The target was a bacterial DarT domain-containing protein.

Target sequence: MKSIISKYKTLEGVWHFTDHANLESIKQHGLLALSELEKRGITIPAPGGNEWSHDADKMKKLDKYVHLAFVDEHPMAYRAREDGRIKNLIWLKIDASVILGGDVYFCADVANKSGVSVLTAEQAKDHIDFEVLFTYMDWRDPAIQNRRQSAKKAQILVPKMIPIDKILMVKNG

Starting minibinder sequence: SVRARLRGLSSDELLALARRLSERANRRAPRMSPREYNRAETRLSAAIESVEENPGGPPSRSVLAALEAGLAE

Backbone model:
Amino acid sequence: MKSIISKYKTLEGVWHFTDHANLESIKQHGLLALSELEKRGITIPAPGGNEWSHDADKMKKLDKYVHLAFVDEHPMAYRAREDGRIKNLIWLKIDASVILGGDVYFCADVANKSGVSVLTAEQAKDHIDFEVLFTYMDWRDPAIQNRRQSAKKAQILVPKMIPIDKILMVKNG
Amino acid sequence: SVRARLRGLSSDELLALARRLSERANRRAPRMSPREYNRAETRLSAAIESVEENPGGPPSRSVLAALEAGLAE
Repeated sequence: MKSIISKYKTLEGVWHFTDHANLESIKQHGLLALSELEKRGITIPAPGGNEWSHDADKMKKLDKYVHLAFVDEHPMAYRAREDGRIKNLIWLKIDASVILGGDVYFCADVANKSGVSVLTAEQAKDHIDFEVLFTYMDWRDPAIQNRRQSAKKAQILVPKMIPIDKILMVKNG
Repeated sequence: SVRARLRGLSSDELLALARRLSERANRRAPRMSPREYNRAETRLSAAIESVEENPGGPPSRSVLAALEAGLAE
């Protein structure tokens, strides 16, 4: 992943959506995976707001990861807000260096969706379309539209937590 | 109402409608801002995924909202 960060200068941050109500807990404890919240006995005000997908329980081993996106637009964020799981959606911009960790994994689609493989960093370089996400391409071209709509669903799985000093900004959703 | 009619559709009919609205948004893209296009596409993509996750079940609020918005365009 270091080569990807070096190649694509617009890849300076990666993104997490949550409910604004959770921000105080995140400032106090960092951005914790679900299993870390449970292990520490921490109750957050909007527990559905830390969930990327309402189907996360189908893939129980994924609860040990913080789930991130490469861009601040994702179908799962729209669903979370419209279905009422998140009342005040915010995006956290996270330092892209977090993807360099040795135990970081990736998905080319929504992680808990049926048939989606968990990828190593090496595999992700061949399965995630970083070019369509992070370089200028004519978004009016149907081929570019299709590539981007697939690529933006990709997820990053960071074990345990994101420390507060890696959270660069808060953006309203 | 539009949502009442949408609730009467099968999963296959909902998917076909979502795909037709996505194709229409793609044809309209030159007349939209990038932000407007991305928002329309994102909600339709979310609707497709939601219907595919629960085939034969009732459409969620987000499916109804996305399809209603697409029909109004």

However plausible, the structures and binding effects described here were computed, not measured.

The first mutant combined Asn26Thr in the binder's second helix with Ser50Trp in its third, and was computed to be unfavorable. Asn26 had hydrogen-bonded to the target's Gln145, while Ser50 lay against the target's Arg79. No reliable complex emerged, so neither replacement could be singled out. The starting design remained the running best.

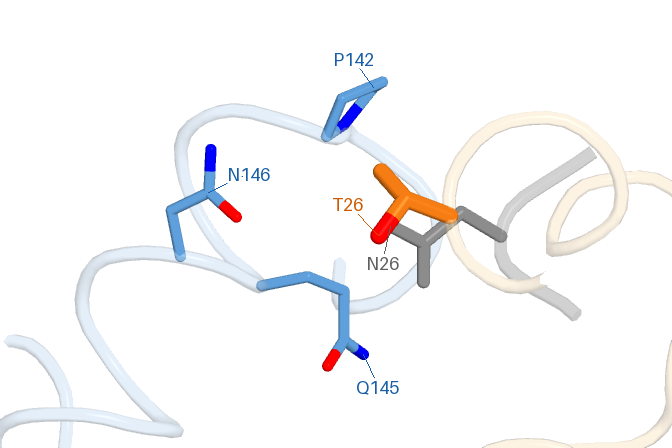
Asn26Thr near target Pro142, Gln145 and Asn146, with the old side chain gray, the new one orange and target residues blue. Only one of the repeated predictions is pictured each time, with dashes for its possible hydrogen bonds; some don't hold up in repeat predictions, and the text doesn't count them.

Arg43Val, in the third helix, left the modelled interaction about the same and was not kept. Both side chains rested on the target's Tyr78, suggesting that this contact relied more on nonpolar carbons than on charge.

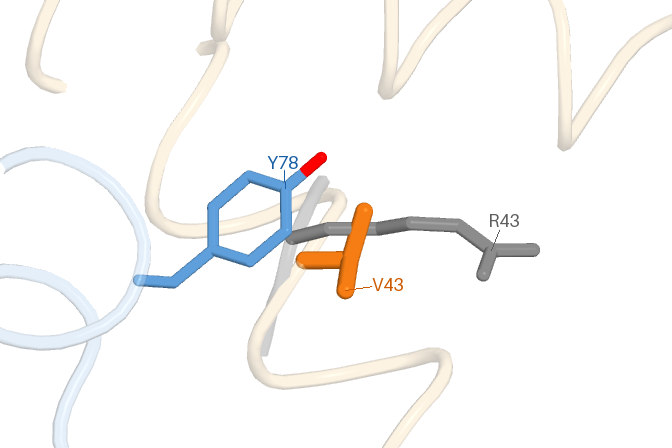
Arg43Val beside target Tyr78.

Glu41Trp in the third helix, with Ser62Arg in the fourth, was strongly disfavored by the calculation. Glu41 had formed a salt bridge with target Lys152 and a hydrogen bond with target Gln149. Ser62 had hydrogen-bonded to target Asp83 through both backbone and side chain. The larger residues may have disrupted these polar pairings, although the mutant could not be placed with confidence.

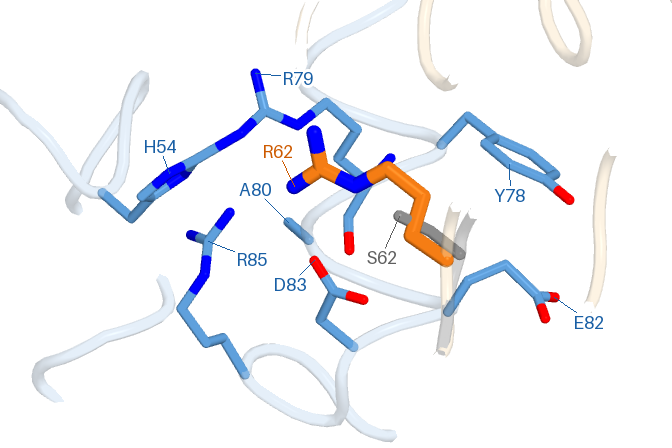
Ser62Arg laid onto the earlier design's pose, near target Tyr78, Arg79, Glu82 and Asp83.

With Asn26Asp alone, the modelled interaction got weaker, and the binder's position became uncertain. Aspartate has nearly the shape of asparagine but is charged and lacks its hydrogen-bond donor, so the neutral amide probably suited the target's Gln145 better.

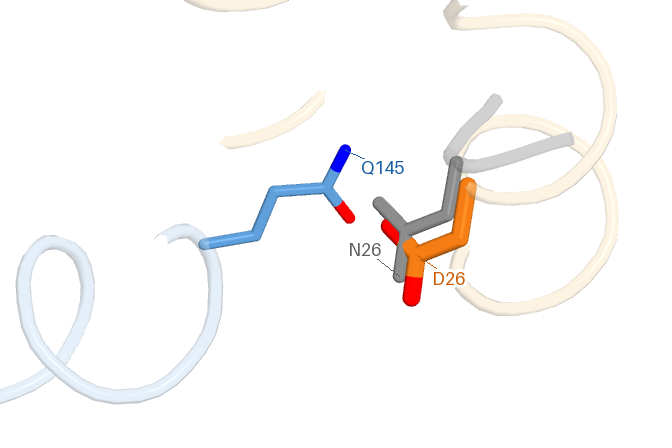
Asn26Asp beside target Gln145.

Ser22Met in the second helix, with Arg61Pro in the fourth, was computed to be favorable. Ser22 had made no steady contact, whereas methionine just reached target Gln149. Arg61 had hydrogen-bonded to the backbone of target Glu82, and proline instead rested on target Asp83. Proline often suits the start of a helix and may have steadied this one, but neither replacement was tested alone. Elsewhere, binder Ser45 gained contact with target Pro75, and binder Asn26 lost its hydrogen bond. This mutant became the running best.

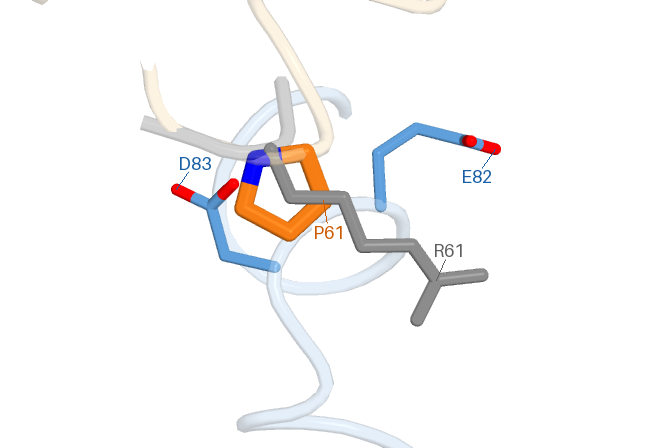
Arg61Pro beside target Glu82 and Asp83.

Ala29Lys, in the second helix, made the modelled interaction much weaker. In the starting design, alanine's methyl group had lain against target Trp139. A long, positive side chain may have fitted poorly there, close to target Arg140, though there was no dependable structure to confirm it.

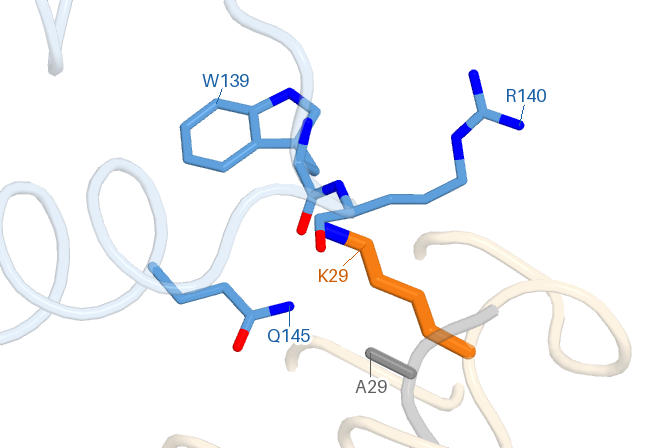
Ala29Lys near target Trp139, Arg140 and Gln145.

The third-helix pair Glu41Thr and Ala46Leu was computed to be highly unfavorable, and its binding geometry was unresolved. Threonine could not preserve the salt bridge to target Lys152. Ala46 had nestled among the target's Pro75, Tyr78 and Arg79, where leucine may have been too large.

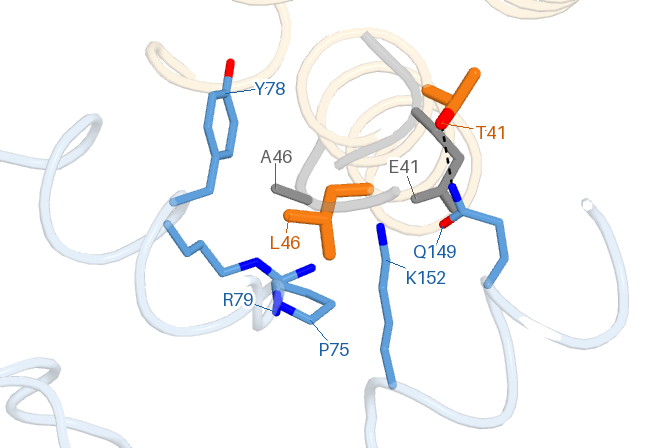
Ala46Leu and Glu41Thr with target Pro75, Tyr78, Arg79, Gln149 and Lys152.

At the same positions, Glu41Leu and Ala46Phe were strongly disfavored by the calculation, again without a trustworthy arrangement. This pair also removed the charge facing target Lys152 and added bulk near target Tyr78. Either change could have been responsible, and the paired replacements left that open.

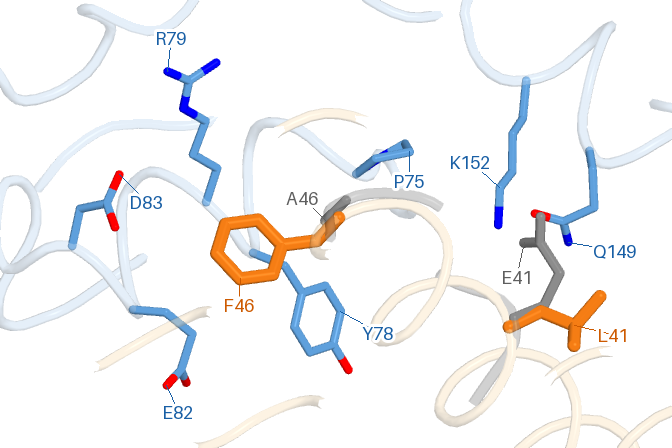
Ala46Phe and Glu41Leu with target Pro75, Tyr78, Arg79, Gln149 and Lys152.

When Thr42Leu in the third helix accompanied Pro61Tyr in the fourth, the modelled interaction got weaker. Leucine lay against the target's His74 and Pro75 but had no hydroxyl to keep threonine's hydrogen bond to target Lys152. Tyrosine only grazed the target's Glu82 and Asp83, whereas proline had sat against the latter. Larger side chains had apparently brought no better fit.

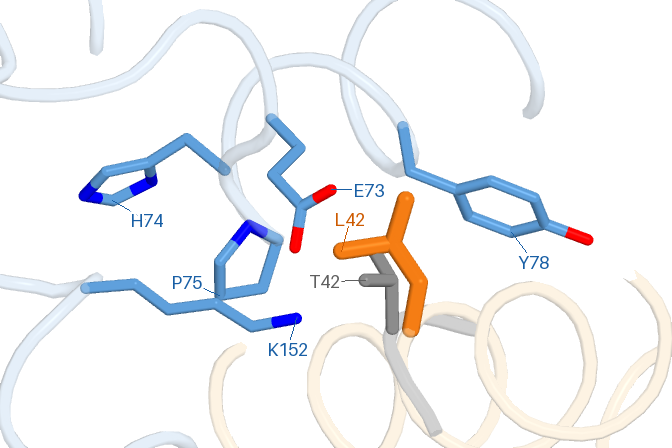
Thr42Leu among target Glu73, His74, Pro75, Tyr78 and Lys152.

Ala66Ile, in the fourth helix, was computed to be very unfavorable. Alanine had touched target Tyr78 and hydrogen-bonded to it through the backbone. The mutant's placement was doubtful, but branched isoleucine plausibly prevented so close an approach.

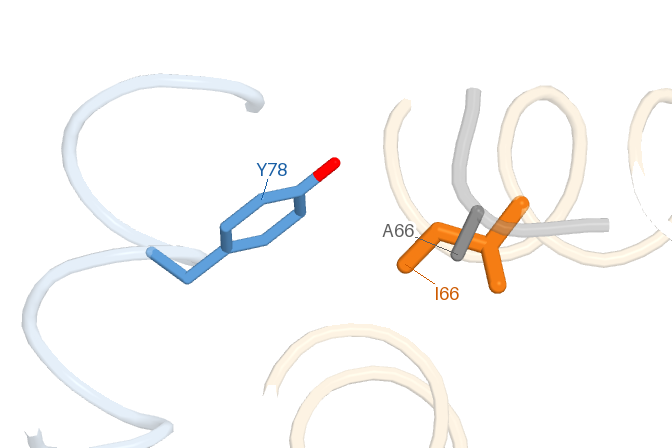
Ala66Ile beside target Tyr78.

Arg43Trp and Ser50Trp together made the modelled interaction far weaker. The original third-helix residues had leaned on the target's Tyr78 and Arg79, respectively. Two bulky rings may have crowded this face of the helix, although no credible complex was available to show it.

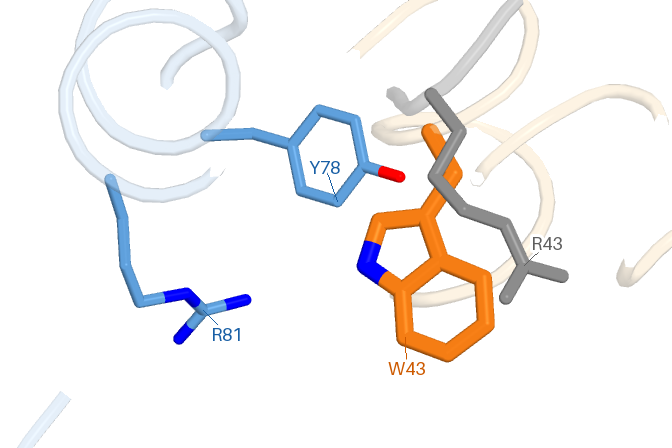
Arg43Trp near target Tyr78 and Arg81.

Ser45Ala, in the third helix, was computed to be roughly neutral and was not carried forward. Contact with target Pro75 became slight, suggesting that serine's hydroxyl had contributed little.

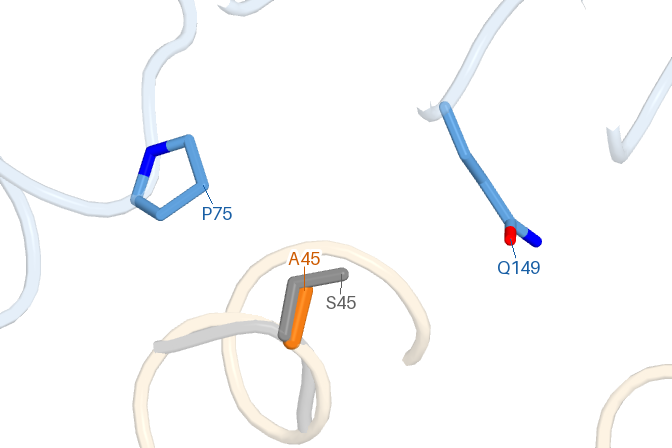
Ser45Ala near target Pro75 and Gln149.

The mutant carrying Thr42Gln and Ser62Arg was heavily disfavored by the calculation and had no well-defined position on the target. Thr42 had hydrogen-bonded to target Lys152, while Ser62 had fitted against the target's Tyr78, Arg79 and Glu82 and bonded to its Asp83. Arginine might seem attractive near two acidic residues, but both mutants containing Ser62Arg fared badly. Limited room was a possible reason, though each carried another replacement.

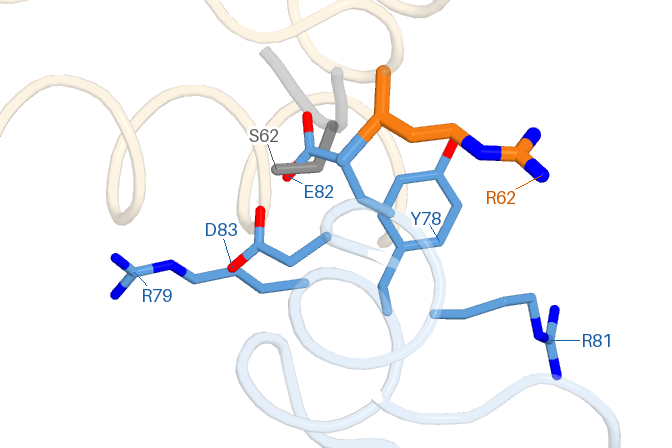
Ser62Arg among target Tyr78, Arg79, Arg81, Glu82 and Asp83.

Ser33Thr, in the loop before the third helix, was favored by the calculation and joined the running best. Both residues only brushed target Trp139, so the contacts did not explain the gain.

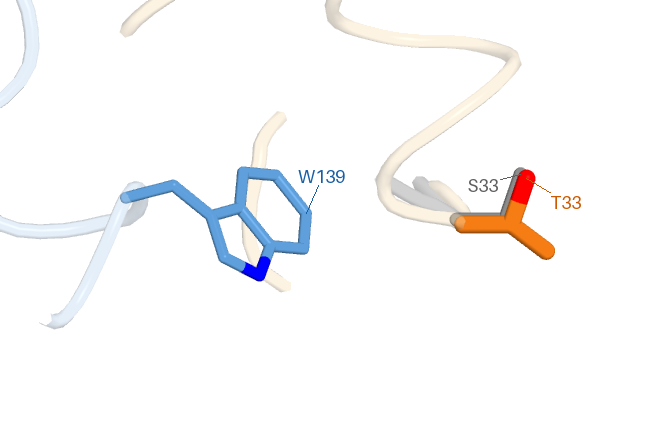
Ser33Thr near target Trp139.

With Thr42Ser, the modelled interaction got much weaker, and the complex could not be modelled reliably. Threonine had lain against the target's His74 and Pro75 while hydrogen-bonding to its Lys152. Serine kept the hydroxyl and lacked only a methyl group, which suggested that the methyl filled space or oriented the hydroxyl. Alongside the leucine and glutamine mutants, this pointed to a need for both threonine's shape and its polarity.

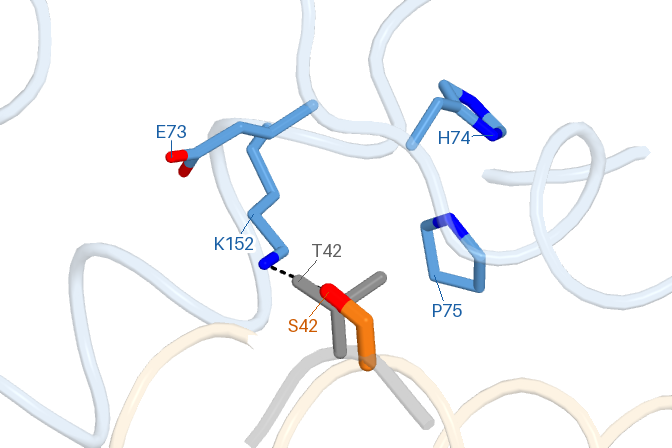
Thr42Ser among target Glu73, His74, Pro75 and Lys152.

Ala65Thr, in the fourth helix, was computed to be strongly unfavorable. Each residue made only glancing contact with the target's Tyr78 and Glu82, leaving the loss unexplained at the interface. Threonine's lower tendency to form helices may have contributed.

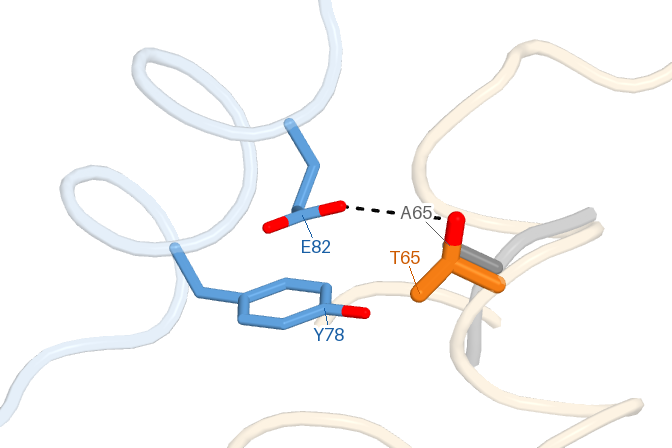
Ala65Thr near target Tyr78 and Glu82.

Pro34Glu, at the start of the third helix, made the modelled interaction much stronger and was carried forward. Glutamate rested on target Trp139 as proline had, and binder Thr42 gained a hydrogen bond to target Glu73. A negative charge suits the amino end of a helix, and removing proline may have let this helix settle differently. The benefit could therefore have been indirect.

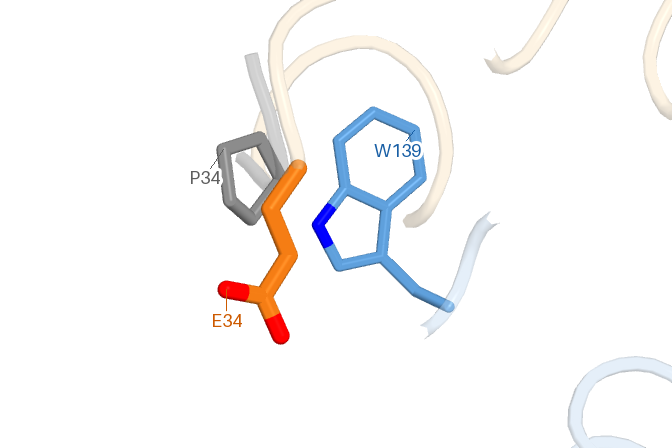
Pro34Glu beside target Trp139.

Ala29Glu with Ser45Gln was strongly disfavored by the calculation. Ala29 had lightly touched the target's Trp139, Arg140 and Gln145, and of these glutamate reached only Arg140. Gln45 kept the contact with target Pro75 and added a hydrogen bond to the backbone of target Gln149. However, binder Asn26 lost its backbone hydrogen bond to target Gln145, and binder Glu49 no longer lay against target Lys153. The new bond apparently did not make up for disturbances elsewhere.

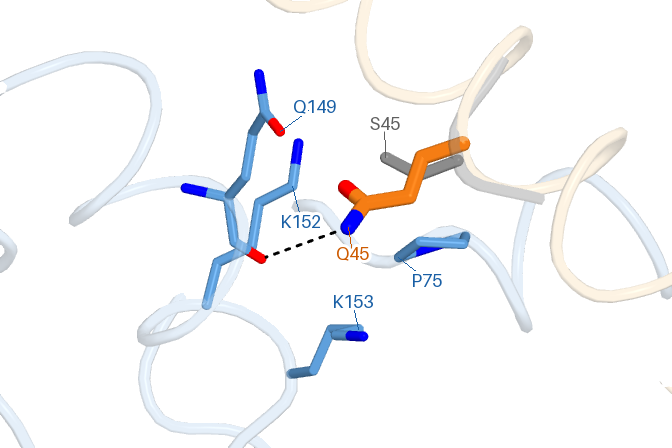
Ser45Gln among target Pro75, Gln149, Lys152 and Lys153.

The best design overall carried Ser22Met, Ser33Thr, Pro34Glu and Arg61Pro, and was computed to be far more favorable than the start.

Final sequence: SVRARLRGLSSDELLALARRLMERANRRAPRMTEREYNRAETRLSAAIESVEENPGGPPSPSVLAALEAGLAE

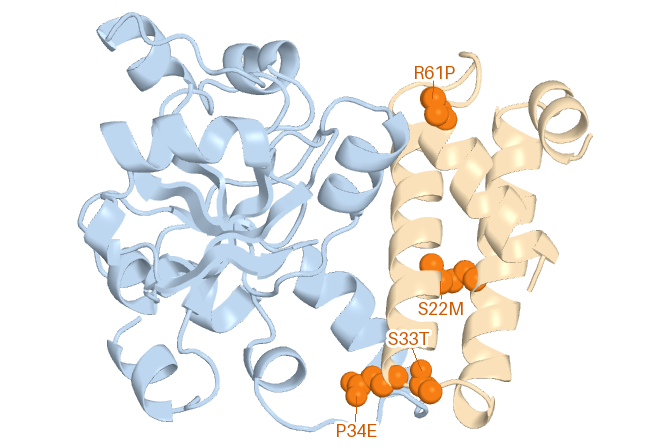
The final complex, with the target pale blue, the binder pale orange and side chains that differ from the start shown as orange spheres.

For this target, the predictions favored compact binder residues against the target's stretch from Pro75 to Asp83. Threonine at position 42 and alanine at 66 had the clearest support, from single replacements. Keeping Ala46, Ser50 and the hydrogen-bonding Ser62 was supported only by paired ones. Around this center, binder Glu41, Glu49 and Glu53 formed modelled salt bridges with target Lys152, Lys153 and Arg79, respectively, although the latter two glutamates were never varied. The target's Trp139 and Gln145 formed another patch, met by a neutral amide at binder position 26, glutamate at 34 and the untested aromatic Tyr37.

The calculation also favored binder Thr33, and Met22 together with Pro61, while tolerating valine at 43 and alanine at 45. It argued against lysine at 29, aspartate at 26, threonine at 65 and trimming Thr42 to serine, and against mutants that removed Glu41 or put bulky side chains where small ones let the helices lie close to the target.